Target, the bacterial flagellar secretion chaperone FliS: MNSAMEYRRVEINTSDKVRIVSLLYDGAISFMRMALQGIEDGDIVSKGLYIGKATSIVGELSSSLDMETGGEISPNLKRLYDFILDRLFHANMRNDRDAMDVAIKVLDVLRDAWKDIEKNQHCRPAVEGRPLGMGVRV

Starting minibinder, 93 residues: MKLKKIKELSKEEAIFAFAILIALAITIQLIAYLREQGDEEGAEEAEERMEKWKELLEENGIDYSEVDPESLEAYEKVMKKLIEVIEEYEKKQ

Modelled complex:
């Protein structure tokens, strides 16, 4: 086994995870906006298609959480993703624009937070795999 | 922050506030990390992001001064109340 490649993979995988999360957020937000447009246009087929795609991405985000090393943030993100999935379900069933709007706003806020981390991980590799504890854990 | 004001939030407002508080926690940890690394410029940029989170909280009816980011107890109390609001709407359905 090449240990230099193994170290590089660990750092790249950590940075890749943050980058992948950012890309998934971008995709989910884009599909949610397309679904919202479908609701506004009365295009039920387009709405259902894009909500389905967004739902798949949010499910993927939820299943990718590291609950063992994520501290308090990972469990809260899991709850948040579950709340978003519920909002997507109601948006689809009821053409509920408010449910869709909150799902978009939520992911947009978290995307900005993830991009802040991504920006600093590329400049300063080291601690992505460690929980970013707030110092308030105890 | 007043618990009654949190109880007055709609489900959507409570979900959004919950997300803002998660983003706040992420940003606070990033600031602490950057300062430990000696990157004061990066820490200052992250502090500007904190102002965005504070403004969003206040727009959603949560006074940032009552959510002490350095007090785990205050933060956890608000998070728990937001979850209760969200889940109470689910029970009524």
């Amino acid at each position: 086994m090449n240990s230099a490649m193994e170290y590089r993979r660990v750092e790249i995988n950590t940075s890749d995870k943050v980058r992948i999360v950012s890309l998934l957020y971008d995709g989910a937000i884009s599909f949610m906006r397309m679904a919202l447009q479908g609701i506004e246009d009365g295009d039920i087929v387009s709405k259902g298609l894009y909500i389905g795609k967004a739902t798949s991405i949010v499910g993927e985000l939820s299943s990718s959480l590291d609950m063992e090393t994520g501290g308090e943030i990972s469990p809260n993100l899991k709850r948040l993703y579950d709340f978003i999935l519920d909002r997507l379900f109601h948006a689809n069933m009821r053409n509920d624009r408010d449910a869709m709007d909150v799902a978009i706003k939520v992911l947009d806020v978290l995307r900005d937070a993830w991009k802040d981390i991504e920006k600093n991980q590329h400049c300063r590799p080291a601690v992505e795999g460690r929980p970013l504890g707030m110092g308030v854990r105890v | 922050m007043k618990l009654k004001k949190i109880k007055e939030l709609s489900k959507e407002e409570a979900i959004f506030a919950f997300a803002i508080l998660i983003a706040l926690a992420i940003t606070i940890q990033l600031i602490a990390y950057l300062r430990e690394q000696g990157d004061e410029e990066g820490a200052e940029e992250a502090e500007e992001r904190m102002e965005k989170w504070k403004e969003l909280l206040e727009e959603n009816g949560i006074d940032y001064s009552e959510v002490d980011p350095e007090s785990l107890e205050a933060y956890e109390k608000v998070m728990k109340k937001l979850i209760e609001v969200i889940e109470e709407y689910e029970k009524k359905q």

The site was a largely helical face of FliS, where nonpolar residues such as I73, L80, F83, V106 and L110 were bordered by charged ones, including R79, D86, R87 and D116. The binder's first helix ran along it, flanked by the second and third. All structures and outcomes described here are model predictions, plausible but never checked by experiment. Each candidate was made from, and compared with, the best design up to that point, called the parent sequence. Swaps always refer to the binder.

The first candidate, I28→Y + Q29→F + E76→H, was predicted to be strongly deleterious. Binder Q29, in the first helix, had rested against FliS I73 and hydrogen-bonded to the backbone of G133, a bond phenylalanine cannot make. The candidate could not be placed reliably on the target, however, so its contacts were unknown.

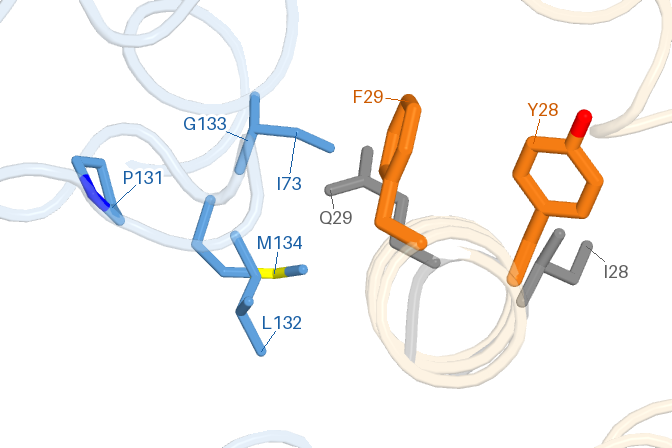
Q29→F and I28→Y near FliS I73 and P131 to M134, with old side chains in gray, new ones in orange and target residues in blue. Throughout, dashed lines are the polar contacts of just the one model drawn; some don't hold up in repeat predictions, and the text doesn't count them.

E12→D + W53→Y + E90→M was predicted to be beneficial and became the parent sequence. In the third helix, binder E90 had sat near the like-charged FliS D86, whereas methionine lay against both D86 and F83, plausibly replacing repulsion with packing. Binder D12 kept the salt bridge to FliS R87, while Y53, in the second helix, only grazed a surface that tryptophan had covered. No swap could be credited alone.

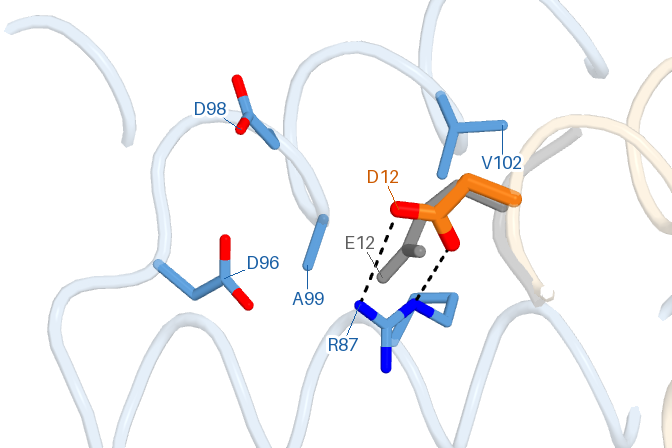
E12→D with FliS R87, D98, A99 and V102.

A strongly deleterious prediction followed for D12→W + Y33→E + I86→D. Tryptophan still met FliS V102 but could not form the salt bridge with R87. Binder residue 33 left FliS L132, and residue 86 left F83, suggesting that carboxylates were poor substitutes at these nonpolar contacts.

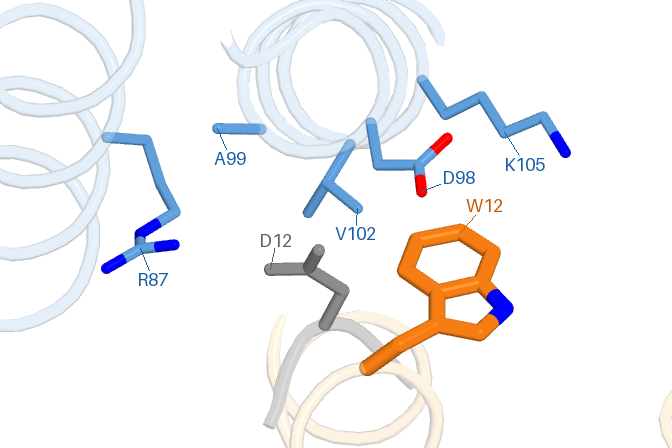
D12→W with FliS R87, V102 and K105.

For I20→Y + A23→I + Y75→N, the predicted effect was strongly deleterious. No dependable binding geometry emerged. Binder I20 and A23 had both lightly touched FliS V109 from the first helix, so larger side chains may have crowded that face. Binder Y75 had made no lasting contact with the target.

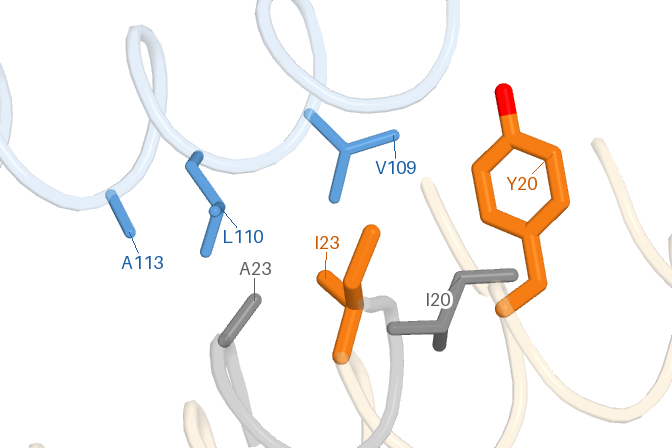
A23→I and I20→Y, laid onto the parent's pose, with FliS V109, L110 and A113.

The combination K11→Q + F16→L + M50→I was predicted to be beneficial and was carried forward as the parent sequence. Glutamine gave up lysine's salt bridge to FliS D86 but stayed against R87 without a competing positive charge, which may have helped. Binder L16 merely brushed FliS V102, K105 and V106, where phenylalanine had rested on K105 and V109. Residue 50, in the binder's second helix, had no stable target contact before or after.

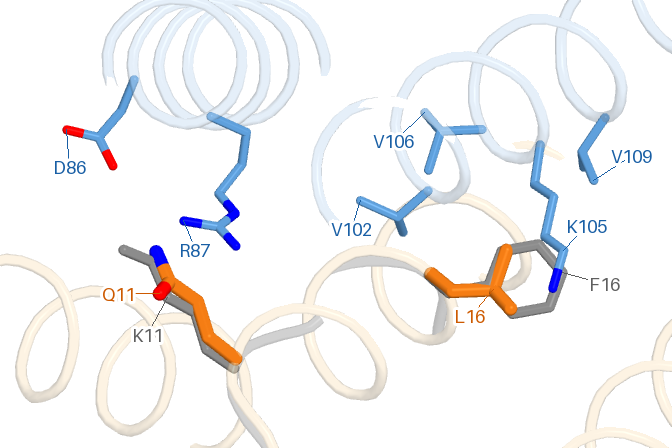
F16→L and K11→Q with FliS D86, R87, K105 and V109.

Y53→I + M79→P + E87→K was predicted to be strongly deleterious. All three binder positions lost touch with FliS: residue 53 with V109 and A113, residue 79 with N76, and residue 87 with F83. Proline lacks a backbone amide hydrogen and may also have distorted the third helix.

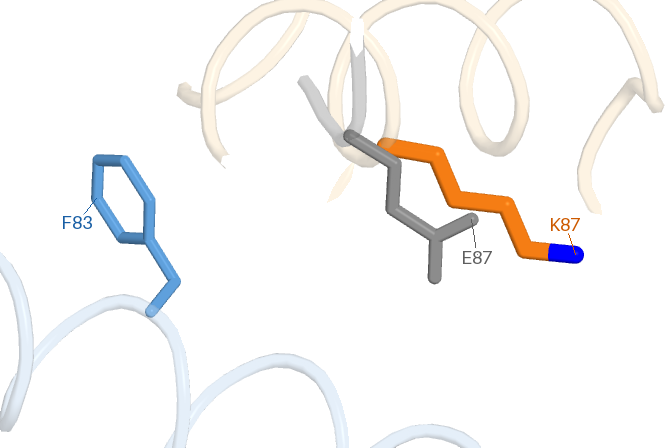
E87→K beside FliS F83.

With L16→M + F18→I + N60→L, the prediction was strongly deleterious. The ring of binder F18 had spanned FliS N76, R79, L80 and F83, but isoleucine reached only L80. Binder M16 settled more firmly against FliS K105 and V106, apparently too little to compensate, and L60 lost asparagine's faint contact with K105.

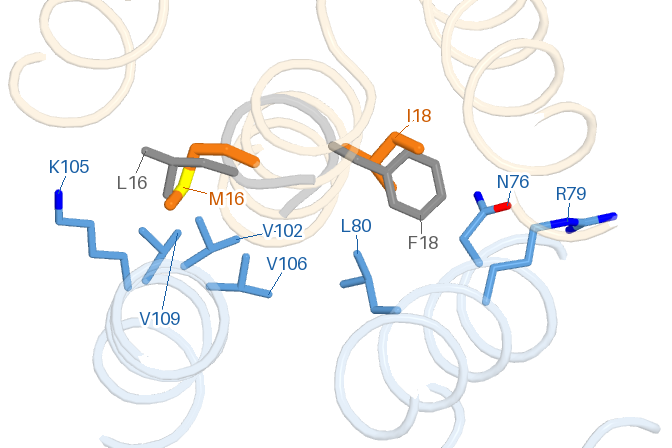
F18→I and L16→M with FliS N76, R79, L80, K105 and V106.

The candidate Q11→D + I15→Q + I26→L was predicted to be strongly deleterious. Binder D11 gained a salt bridge to FliS R87, and L26 kept isoleucine's contacts while adding W114. However, the polar Q15 no longer lay against FliS R87, and binder F18, I86 and M90 all parted from FliS F83. Loosening of that nonpolar cluster probably outweighed the gains.

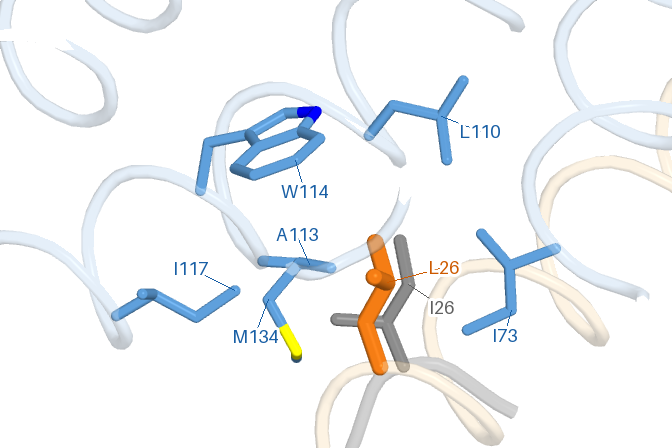
I26→L with FliS I73, A113, W114, I117 and M134.

Next came I15→A + I22→V + L30→A, which was predicted to be deleterious. Each swap shortened a nonpolar side chain on the first helix. Binder residue 15 lost FliS R87, residue 22 lost N76, and residue 30 exchanged D116 and N120 for a glancing contact with I117. The smaller residues presumably filled the site less well.

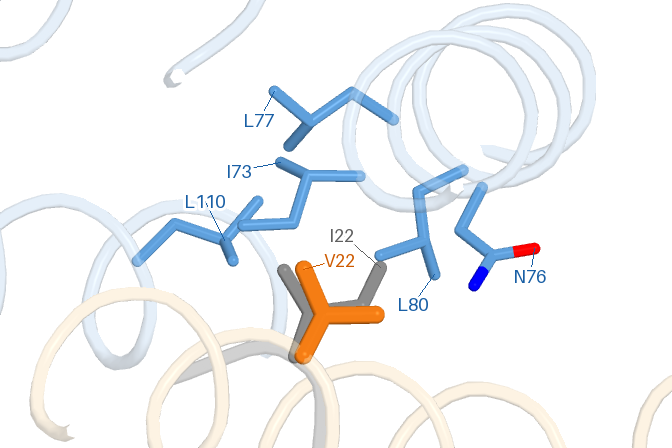
I22→V with FliS N76, L77, L80 and L110.

D12→E + Y64→K + L72→P was predicted to be deleterious. The longer acid at binder position 12 paired with FliS K105 instead of R87, and binder Q11 and I15 also left R87. Glutamate had reached R87 in the starting design, so length alone did not explain this. Binder K64, in a loop, stayed clear of the target, while P72 may have disturbed the third helix.

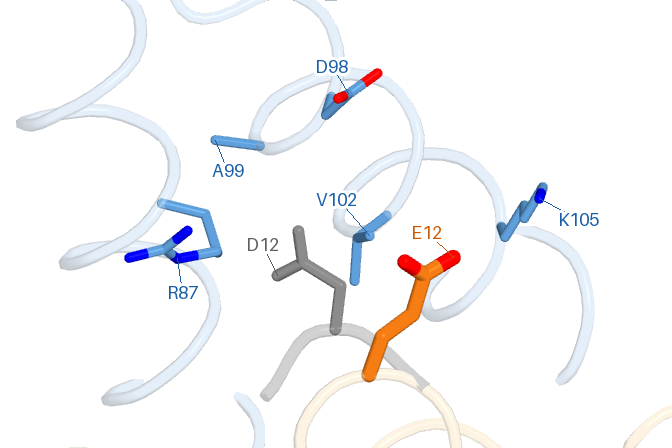
D12→E with FliS R87, V102 and K105.

A deleterious effect was predicted for I22→Y + I26→L + Q37→E. Tyrosine kept the FliS partners of binder I22, but the binder shifted on the target, perhaps to accommodate the ring. Binder L26 was left skimming FliS A113, A25 and Q29 lost FliS I73, and E37 lacked glutamine's slight contact with FliS R124.

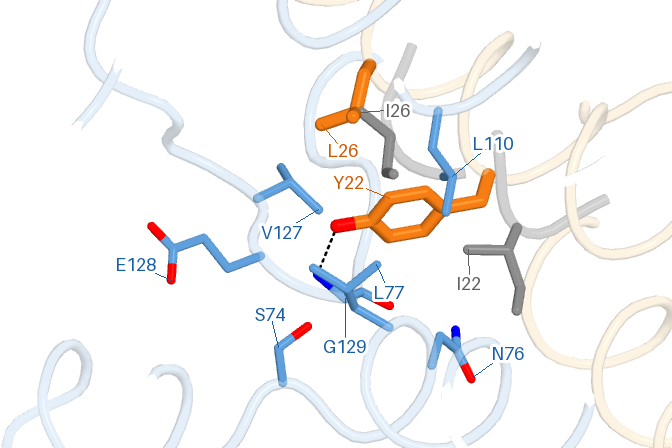
I22→Y and I26→L with FliS N76, L77 and L110.

L34→F + L72→Y + I83→L was predicted to be deleterious. Binder F34 still met FliS N120, Y72 gained a hydrogen bond to FliS E72, and L83 added FliS F83 to its contact with R79. Only the contact of binder L30 with FliS D116 was lost, so the contacts did not readily explain the result.

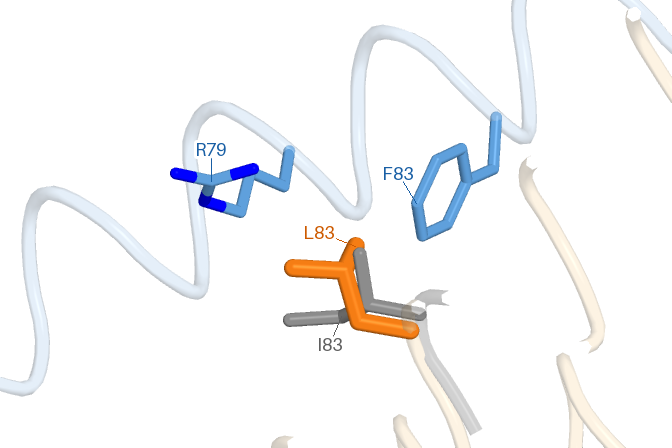
I83→L with FliS R79 and F83.

The swaps I20→F + Q29→M + I86→V were together predicted to be strongly deleterious. In the parent sequence, these positions had rested on FliS V109, on I73 and M134, and on F83, respectively. The candidate's placement was too uncertain to interpret. The same had happened with tyrosine at binder position 20, hinting that a ring fitted poorly there.

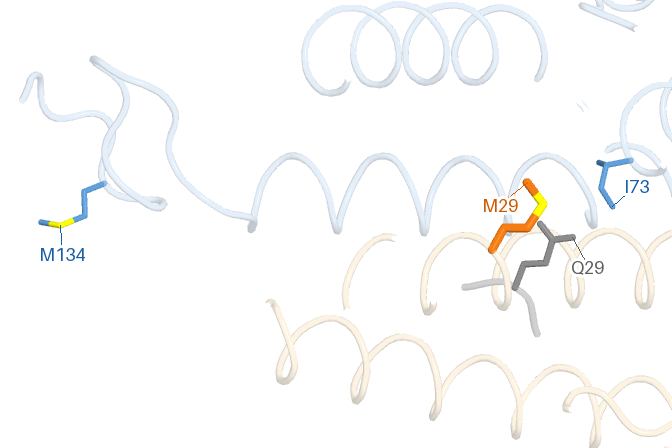
Q29→M with FliS I73 and M134.

For F18→L + Q37→T + M90→E, the prediction was strongly deleterious. Binder L18 retained FliS N76 and L80 but not R79 or F83. Binder E90 formed a salt bridge with FliS R79 yet gave up methionine's contacts with F83 and D86, and T37 no longer grazed FliS R124. As with isoleucine, an aliphatic residue at position 18 seemed unable to cover the same surface as the ring.

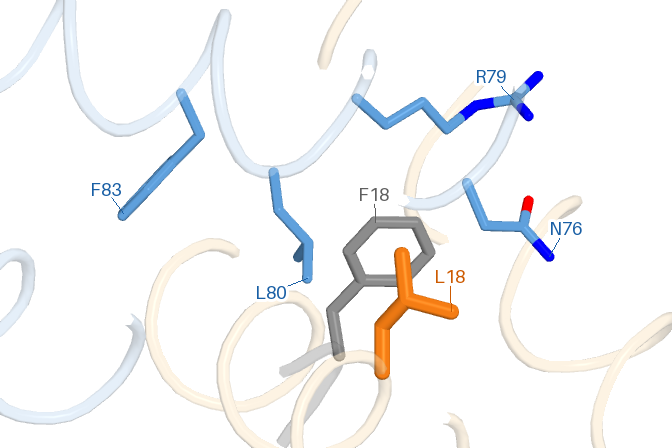
F18→L with FliS N76, R79, L80 and F83.

L16→Q + L34→N + E87→R was predicted to be strongly deleterious. The model found no trustworthy arrangement of the complex. Polar amides had replaced leucines that lay near FliS V106 and against N120, and arginine may have been repelled by FliS R79, which binder E87 had paired with in the starting design.

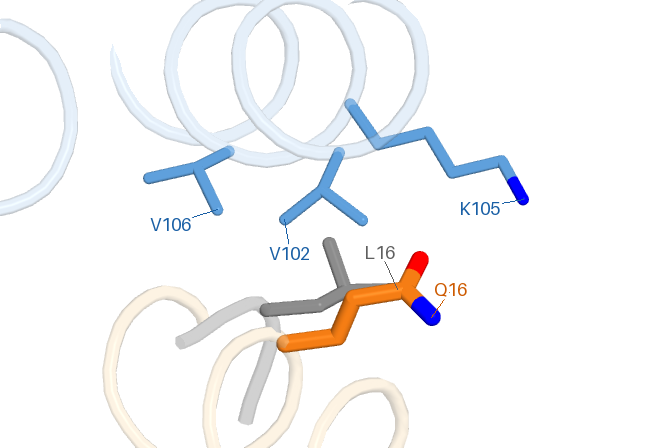
L16→Q with FliS V102, K105 and V106.

The predicted effect of I22→V + D68→T + I83→R was deleterious. Valine again fell short of FliS N76. Binder R83 stayed against FliS R79 but brought a positive charge beside it, a likely source of repulsion. Binder residue 68, in a loop, made no stable contact with the target in either form.

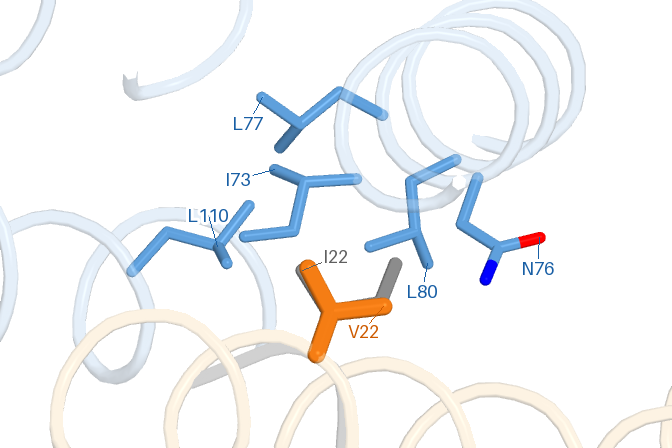
I22→V with FliS N76, L77, L80 and L110.

D12→L + L30→T + E87→M was predicted to be strongly deleterious. Leucine kept FliS V102 but could not pair with R87, which binder Q11 and I15 also left. Binder T30, like alanine earlier, lost FliS D116 and N120, and M87 did not hold glutamate's contact with FliS F83. Both ends of the interface thus appeared to loosen.

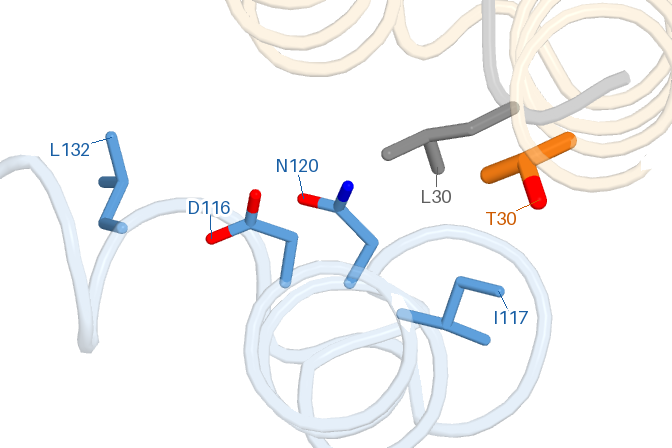
L30→T with FliS D116, I117 and N120.

The best design overall carried K11→Q + E12→D + F16→L + M50→I + W53→Y + E90→M. It was predicted to be a large improvement on the start, and its interface was modelled with confidence.

Final sequence: MKLKKIKELSQDEAILAFAILIALAITIQLIAYLREQGDEEGAEEAEERIEKYKELLEENGIDYSEVDPESLEAYEKVMKKLIEVIEEYMKKQ

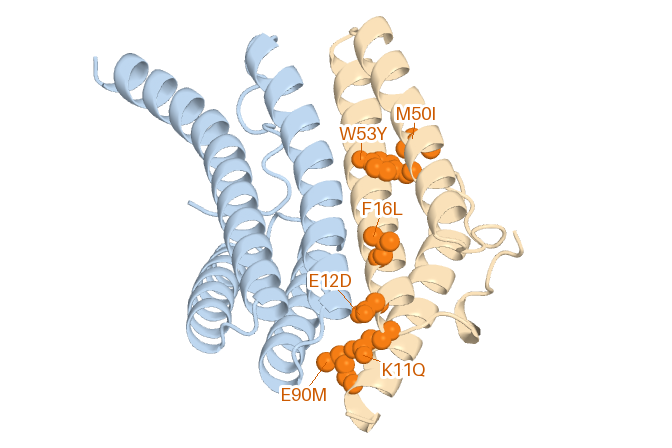
The final complex, with FliS in pale blue, the binder in pale orange and side chains that differ from the start as orange spheres.

Because swaps always came in groups, preferences at single positions remained inferences. The predictions favored a closely fitted nonpolar face on the binder's first helix: I15 against FliS F83 and R87, an aromatic F18 across N76, R79, L80 and F83, I22 against L77, L80 and L110, I26 between I73 and I117, and a full-length L30 reaching D116 and N120. At the edge, they favored a neutral residue at binder position 11 and aspartate at 12 beside FliS R87. On the third helix, they favored nonpolar I86 and M90 around FliS F83, with glutamate kept at binder position 87.

They disfavored shortening binder residues 15, 22 or 30, removing the ring at 18 or the acid at 12, adding bulk at 20, 22 or 23, and replacing Q29 with a large nonpolar residue. Proline in the third helix and positive charge near FliS R79 also appeared only in deleterious candidates. New salt bridges did not rescue candidates that had lost packing around FliS F83.